# Designing a minibinder against NrdI

The target is the class Ib ribonucleoside-diphosphate reductase assembly flavoprotein NrdI, from Bacilli.

Target sequence: MIAFASRTGNVRYIISKLGLPNIEISQGLVVNQPFLLFTYTDGLGQTPNIVEQFLLHNSQLCKGVIASGNSNFGQAVFCKPANTISEKYNIPIVRKIELRGFQSDYDAIIEFYNKVIGLVGV

Starting binder sequence: GLSPRELNRLTFREYFRLRKEHPGLSDEEIQERILAKLGATPEEREEIASIMREIVAQVASYEALQ

The predicted pose of the binder on its target:
């Protein structure tokens, strides 16, 4: 499963292209299965608050982080939440995506998902 | 036509240029000017609109912290 947050629809667009089981993060959401986290880049690289709150209660089942952003805001800002989350919870960064991304980004996510999440569902 | 990466770079640059040079323009007015300059096809216009939504939202989030 992919648990995601979307501000402007770019993350939601990518989710629709992946065709994988997914849930949009809402306040108080608790998950009971392994998941990949898909977040956007906020402000100057801040992790969105709804994502931070979600991980306080769900980080143990998080198997990887995906982020989207706009690299024109600078290297220090671009997809910084992926780095912050990876360091805080010791989970791998799956992919950093420019805006709505490309097919190669989608293929990389699907490959990681099948290896890591697909093995758990048996 | 222009690639998504080229559209992103040019839209980003033009957005901040227009904000600086014409501080009275709304984000909607800025988008219209960028579309007129860069959006030659329906696909390019939709891509610019998507980029604009991200830029505006991220800038607003940053400005709210200050």
């Amino acid at each position: 499963m992919i648990a995601f947050a979307s501000r402007t629809g770019n993350v939601r667009y990518i989710i629709s292209k992946l065709g994988l089981p997914n849930i949009e993060i809402s306040q108080g959401l608790v998950v009971n299965q392994p998941f990949l986290l898909f977040t956007y880049t906020d402000g100057l690289g801040q992790t969105p608050n709804i994502v931070e709150q979600f991980l306080l209660h769900n980080s143990q089942l998080c198997k990887g982080v995906i982020a989207s952003g706009n690299s024109n805001f600078g290297q220090a800002v671009f997809c910084k939440p992926a780095n912050t989350i990876s360091e805080k919870y010791n989970i791998p960064i799956v992919r950093k995506i420019e805006l709505r991304g490309f097919q190669s980004d989608y293929d990389a996510i699907i490959e990681f998902y099948n290896k890591v999440i697909g093995l758990v569902g048996v | 036509g222009l690639s998504p990466r080229e559209l992103n770079r040019l839209t980003f640059r033009e957005y901040f240029r227009l904000r600086k040079e014409h501080p009275g323009l709304s984000d909607e007015e800025i988008q219209e000017r960028i579309l007129a300059k860069l959006g030659a096809t329906p696909e390019e216009r939709e891509e610019i609109a998507s980029i604009m939504r991200e830029i505006v939202a991220q800038v607003a989030s940053y400005e709210a912290l200050q």

All structures and binding outcomes here are computed, not measured, and reflect how a structure prediction model judges the interface.

## Helix 3 and the aromatic contact on helix 1

Binder residue A49, on helix 3, makes no steady contact with the target. What does A49→R do?

Result: Predicted binding is about the same. The arginine finds no lasting partner either, which probably explains why its length and charge matter little. The starting binder remains the parent sequence, the best design so far, on which each variant is built and against which it is judged.

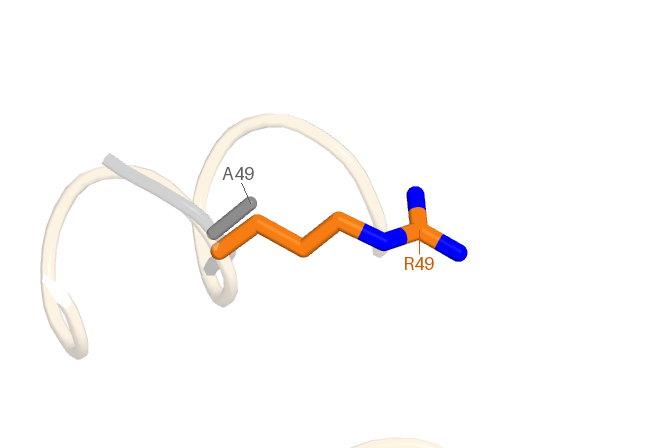
Binder mutation A49→R, with the old side chain gray and the new one orange; target residues are blue in close-ups, but none is near enough to draw here. In every panel, a dashed line is a polar contact in that particular model; the text follows the consensus of the predictions, so the two can differ.

On binder helix 1, F12 rests against target N72 and F73. How does F12→M fare?

Result: The variant is a poorer predicted binder, so F12 stays. The model cannot place it reliably on the target. Methionine is hydrophobic but flexible, and may be a weak substitute for a flat ring beside target F73.

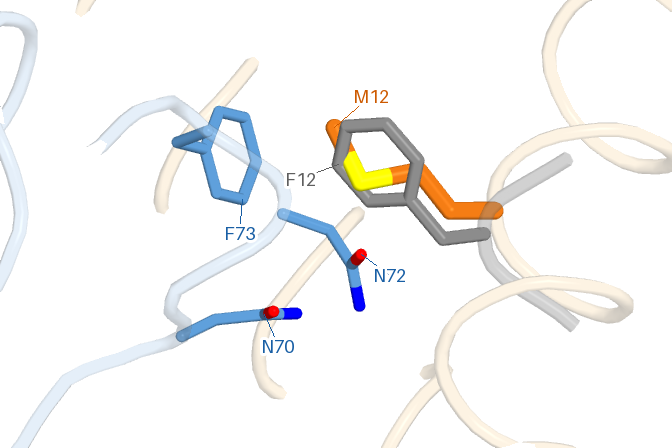
Binder mutation F12→M with target N70, N72 and F73.

R53, on binder helix 3, lies against target T8. What follows from R53→Y?

Result: The variant performs much like the parent sequence in silico and is not kept. Tyrosine still touches T8, suggesting that either large side chain can supply this contact. Binder S50 loses its hydrogen bonds to target N10 and R100, at no evident net cost.

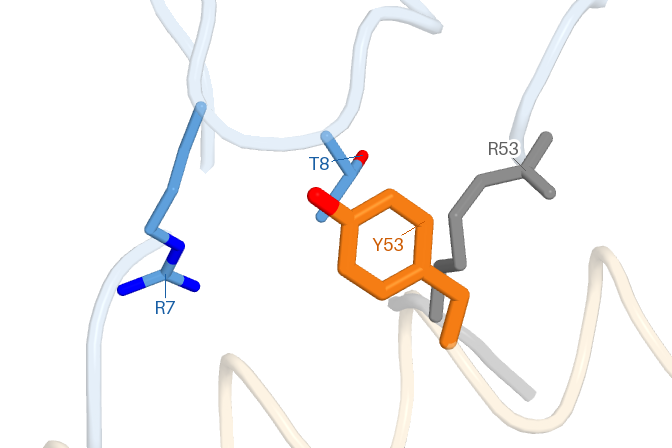
Binder mutation R53→Y beside target R7 and T8.

Further along helix 3, binder Q58 hydrogen-bonds to the backbone of target G43 and fits against G43 and F73. What is the effect of Q58→V?

Result: The mutation is predicted to destabilize the complex and is dropped. No dependable binding arrangement emerges. Valine is shorter and its side chain cannot hydrogen-bond, so losing the link to G43 is a plausible cause.

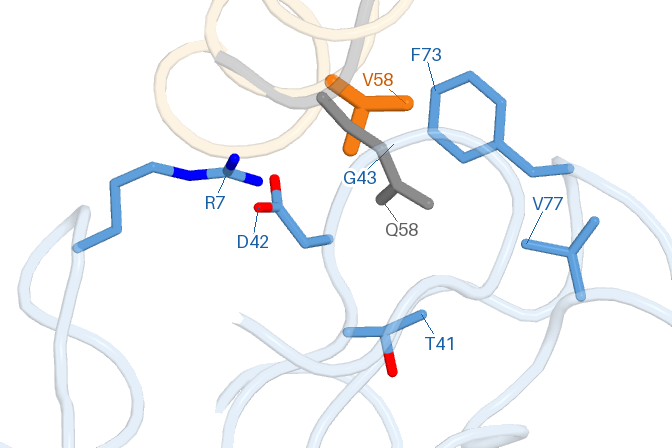
Binder mutation Q58→V with target R7, T41, D42, G43, F73 and V77.

What if the same glutamine, next to target G43 and F73, becomes aromatic through Q58→Y?

Result: Predicted binding is far weaker, and Q58 is retained. The model is unsure how this variant sits on the target. Tyrosine can hydrogen-bond, but its bulky, rigid ring probably cannot reproduce the fit of the glutamine amide.

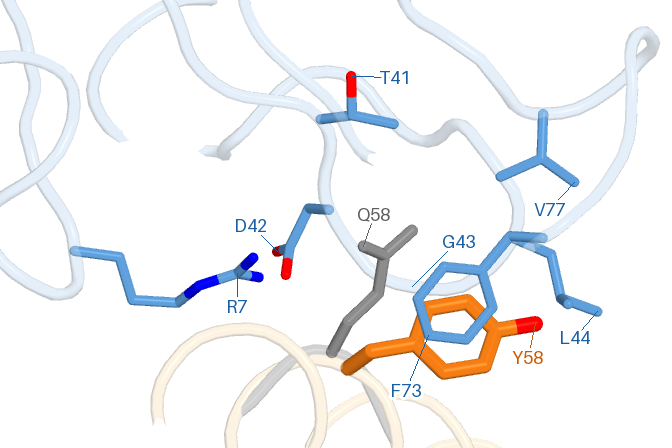
The Q58→Y variant laid onto the parent sequence's pose, with nearby target residues including G43, L44 and F73.

## Helix 2 and the contact face of helix 1

Q31 sits on binder helix 2 and has no consistent target partner. Does Q31→E change the prediction?

Result: By the model, the variant is about as likely to bind, and the parent sequence stands. Glutamate also stays out of contact, so the added charge presumably lies too far from the target to matter.

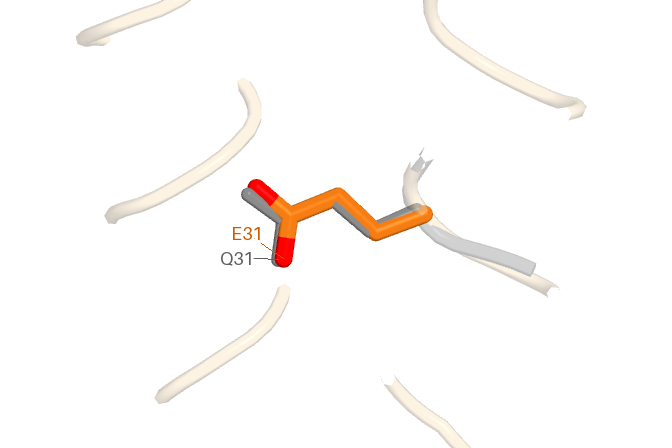
Binder mutation Q31→E, with no target residue close enough to show.

Binder N8, on helix 1, hydrogen-bonds to target N70 and E98 and leans on L99. What happens with N8→V?

Result: This variant underperforms badly in silico and is discarded. Its position on the target is uncertain. An asparagine amide can both donate and accept hydrogen bonds, whereas valine, though similar in size, probably leaves these polar target residues without a partner.

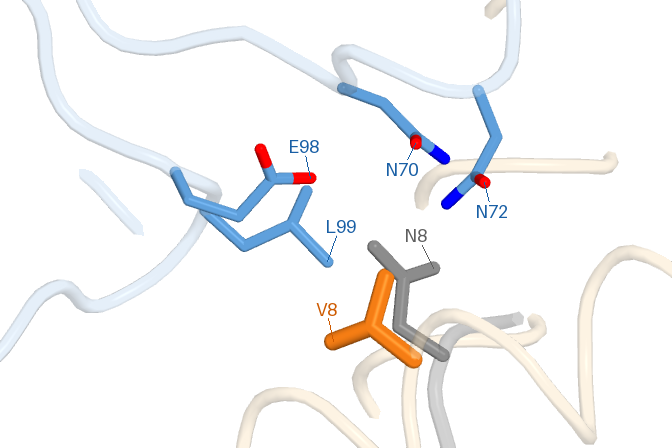
Binder mutation N8→V among target N70, N72, E98 and L99.

A helical turn away, binder F12 meets target N72 and F73. How does the complex respond to F12→R?

Result: The model finds the variant much less likely to bind, so the parent sequence is unchanged. No trustworthy contacts can be assigned. The loss exceeds that with methionine, perhaps because arginine both removes the ring and brings a charge to a hydrophobic contact.

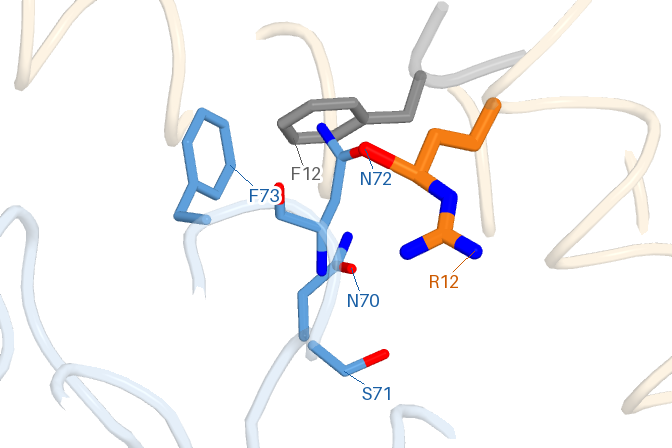
Binder mutation F12→R with target N70, S71, N72 and F73.

## The target surface around N10 and L99

E54, on binder helix 3, forms a salt bridge with target R7, hydrogen-bonds to T8 and N10, and sits against T8, N10 and L99. What does E54→Q do?

Result: Predicted binding is stronger, and this variant becomes the parent sequence. Q54 keeps the L99 contact but exchanges the others for a hydrogen bond to target N70. Binder R53 also loses touch with T8. A neutral amide may be easier to bury here than a carboxylate, and it can donate hydrogen bonds as well as accept them. A longer list of contacts, even one with a salt bridge, need not mean a better design.

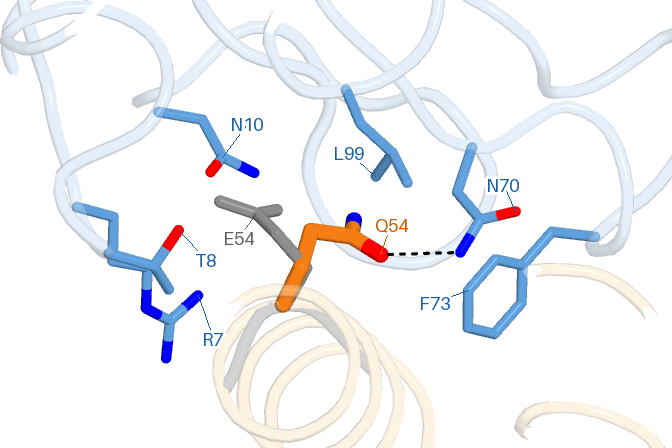
Binder mutation E54→Q with target R7, T8, N10, N70, F73 and L99.

In this parent sequence, S50 on helix 3 hydrogen-bonds to target N10. How does S50→W compare?

Result: Tryptophan is predicted to stabilize the complex and is carried forward. It spreads across target G9, N10, Y13 and R100. The broad ring likely covers surface that serine cannot reach, outweighing the lost hydrogen bond.

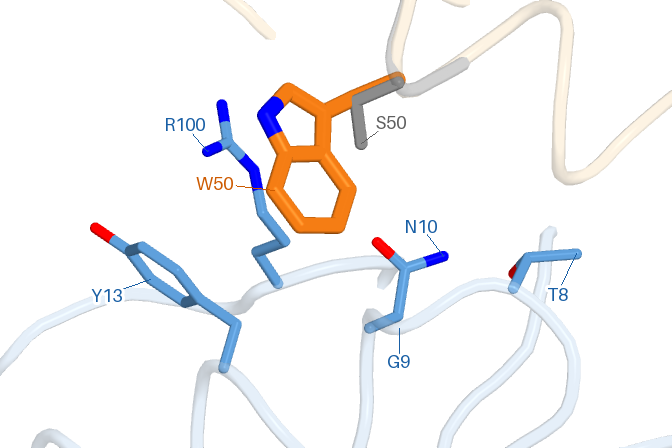
Binder mutation S50→W with target T8, G9, N10, Y13 and R100.

Near the start of binder helix 1, P4 only grazes target F102. What comes of P4→M?

Result: The variant is a better predicted binder, so M4 joins W50 and Q54 in the parent sequence. Methionine nestles against target E98, L99 and F102. Binder R5 gains a salt bridge with E98 and a contact with F102, while binder N8 loses a hydrogen bond to target N72. The gain may come from the longer hydrophobic side chain, from the new engagement of R5, or from both.

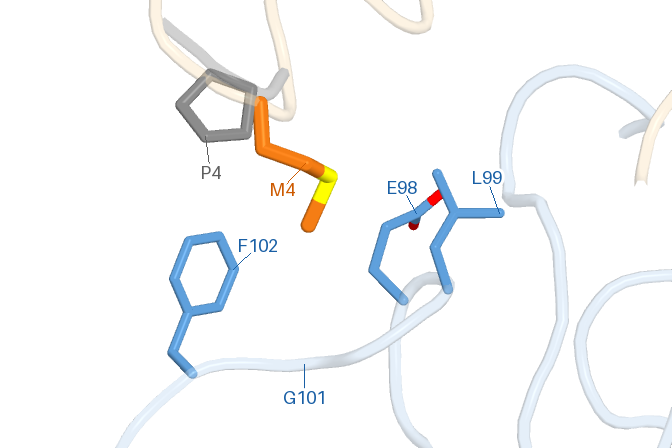
Binder mutation P4→M with target E98, L99, G101 and F102.

## The interface rim and its surroundings

Binder E46, on helix 3, has no persistent contact with the target. What is the outcome of E46→D?

Result: Predicted stability hardly changes, and E46 stays. Aspartate keeps the charge on a shorter side chain and likewise makes no steady contact, so the target probably sees little difference.

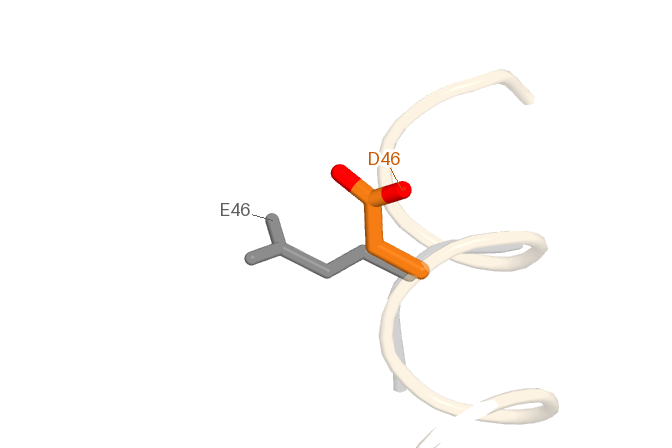
Binder mutation E46→D, with no target residue within drawing range.

R5, on binder helix 1, now forms a salt bridge with target E98 and touches F102. What does R5→Y bring?

Result: The two sequences are about level in silico, and R5 is retained. Tyrosine lies against both E98 and F102, without the salt bridge. Its ring may compensate through packing, or the charge pair may contribute little in the first place.

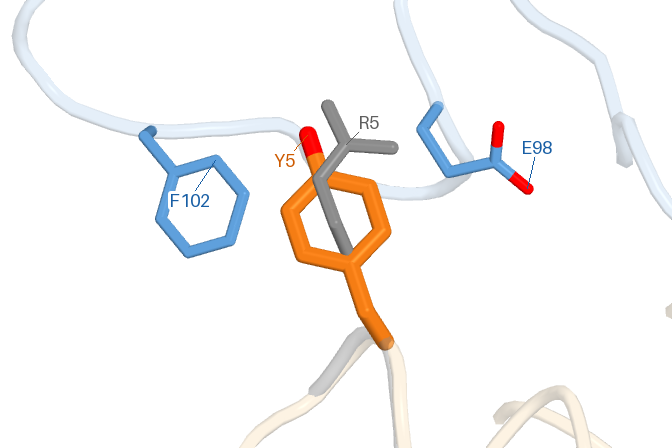
Binder mutation R5→Y beside target E98 and F102.

On binder helix 2, E32 does not steadily engage the target. How does E32→Q affect the design?

Result: Predicted binding is essentially unchanged, and the mutation is not adopted. Q32 finds no regular partner either. The same substitution helps at binder position 54, which suggests that the benefit there comes from local chemistry rather than from the binder's overall charge.

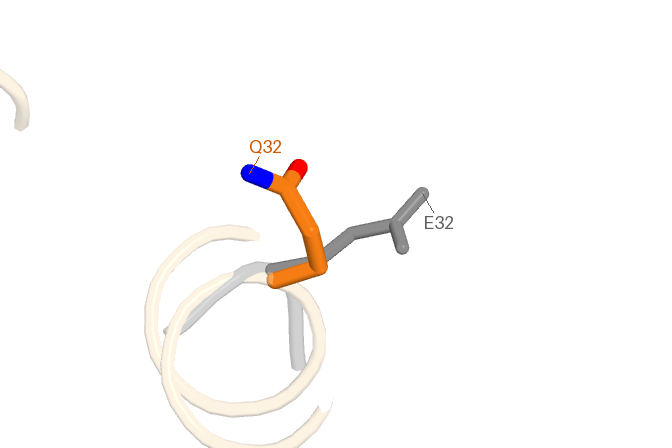
Binder mutation E32→Q, with no target residue near enough to appear.

## The patch around target F73

Binder F12, on helix 1, still lies against target N72 and F73. What happens with F12→E?

Result: Glutamate is predicted to destabilize the complex severely and is rejected. The model settles on no reliable placement. Both charges fare very poorly here and methionine also falls short, so the site appears to prefer an uncharged aromatic ring.

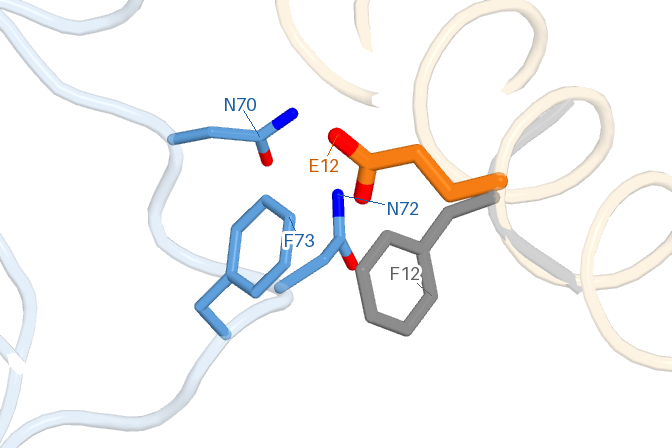
The F12→E variant laid onto the parent sequence's pose, with target N70, N72 and F73.

I55, on binder helix 3, lightly brushes target N70 and F73. What does I55→F do?

Result: The variant is a far poorer predicted binder, and I55 stays. The new ring rests on target F73, and binder N8 gains hydrogen bonds to target N72, including through its own backbone. These contacts do not explain the loss. One possibility is that the larger ring crowds its neighbors.

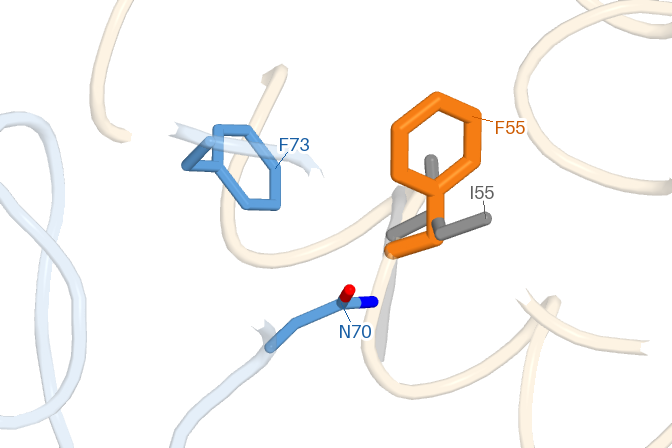
Binder mutation I55→F with target N70 and F73.

Binder Q58, on helix 3, retains its hydrogen bond to the target G43 backbone and its contacts with G43 and F73. How does Q58→I fare?

Result: Binding is much less likely, by the model, and the mutation is left out. Isoleucine touches F73 but loses G43 altogether, and binder Q54 no longer fits closely against target N70 and L99. Together with valine and tyrosine, this suggests that the position depends on glutamine's combination of reach, flexibility and a polar tip.

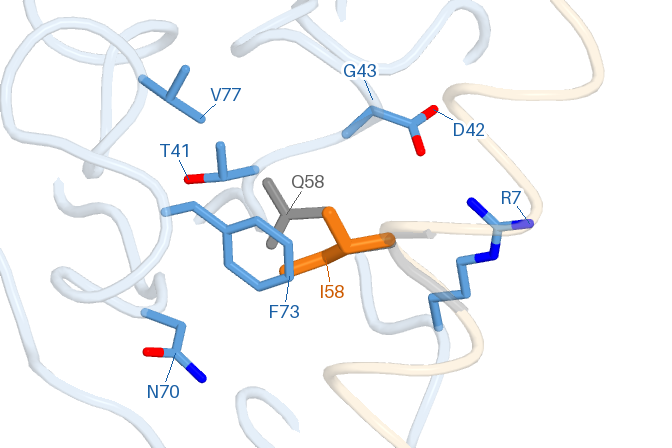
Binder mutation Q58→I with nearby target residues including G43, N70 and F73.

## The whole interface

The best design carries P4→M, S50→W and E54→Q. Its predicted binding is far stronger than that of the starting binder, and the model is confident in its interface.

Final binder sequence: GLSMRELNRLTFREYFRLRKEHPGLSDEEIQERILAKLGATPEEREEIAWIMRQIVAQVASYEALQ

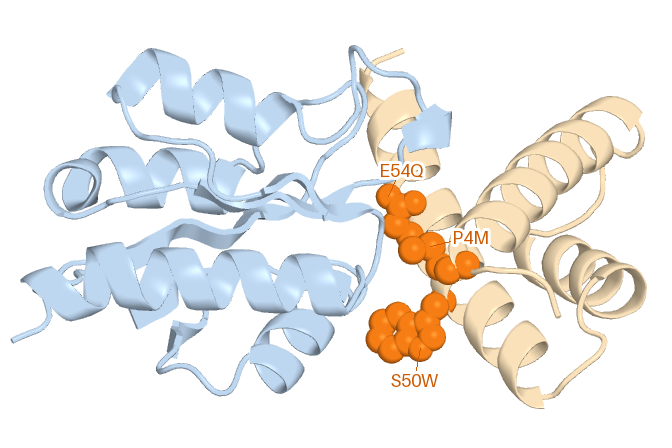
The whole final complex, with the target pale blue, the binder pale orange and the side chains that differ from the start as orange spheres.

The predictions favor a binder that meets NrdI with helices 1 and 3. On helix 1, they favor a long hydrophobic side chain at position 4 against target L99 and F102, asparagine at 8 to hydrogen-bond with target N70 and E98, and an aromatic ring at 12 beside target F73. Arginine and tyrosine serve about equally at position 5.

On helix 3, they favor a broad aromatic side chain at 50 across target G9, N10, Y13 and R100, a neutral amide at 54 facing target N70, and glutamine at 58 to reach the target G43 backbone. Binder E47, A57, V59, S61 and Y62 also contact the target, but no variant tests their importance.

The mutations tried at binder positions 31, 32, 46, 49 and 53 make little difference. The predictions argue against a charge or methionine at 12, valine at 8, a bulky ring at 55, and branched hydrophobic side chains or tyrosine at 58. Overall, they favor adding packing at positions 4 and 50 while keeping the ring at 12 and amides at 8, 54 and 58.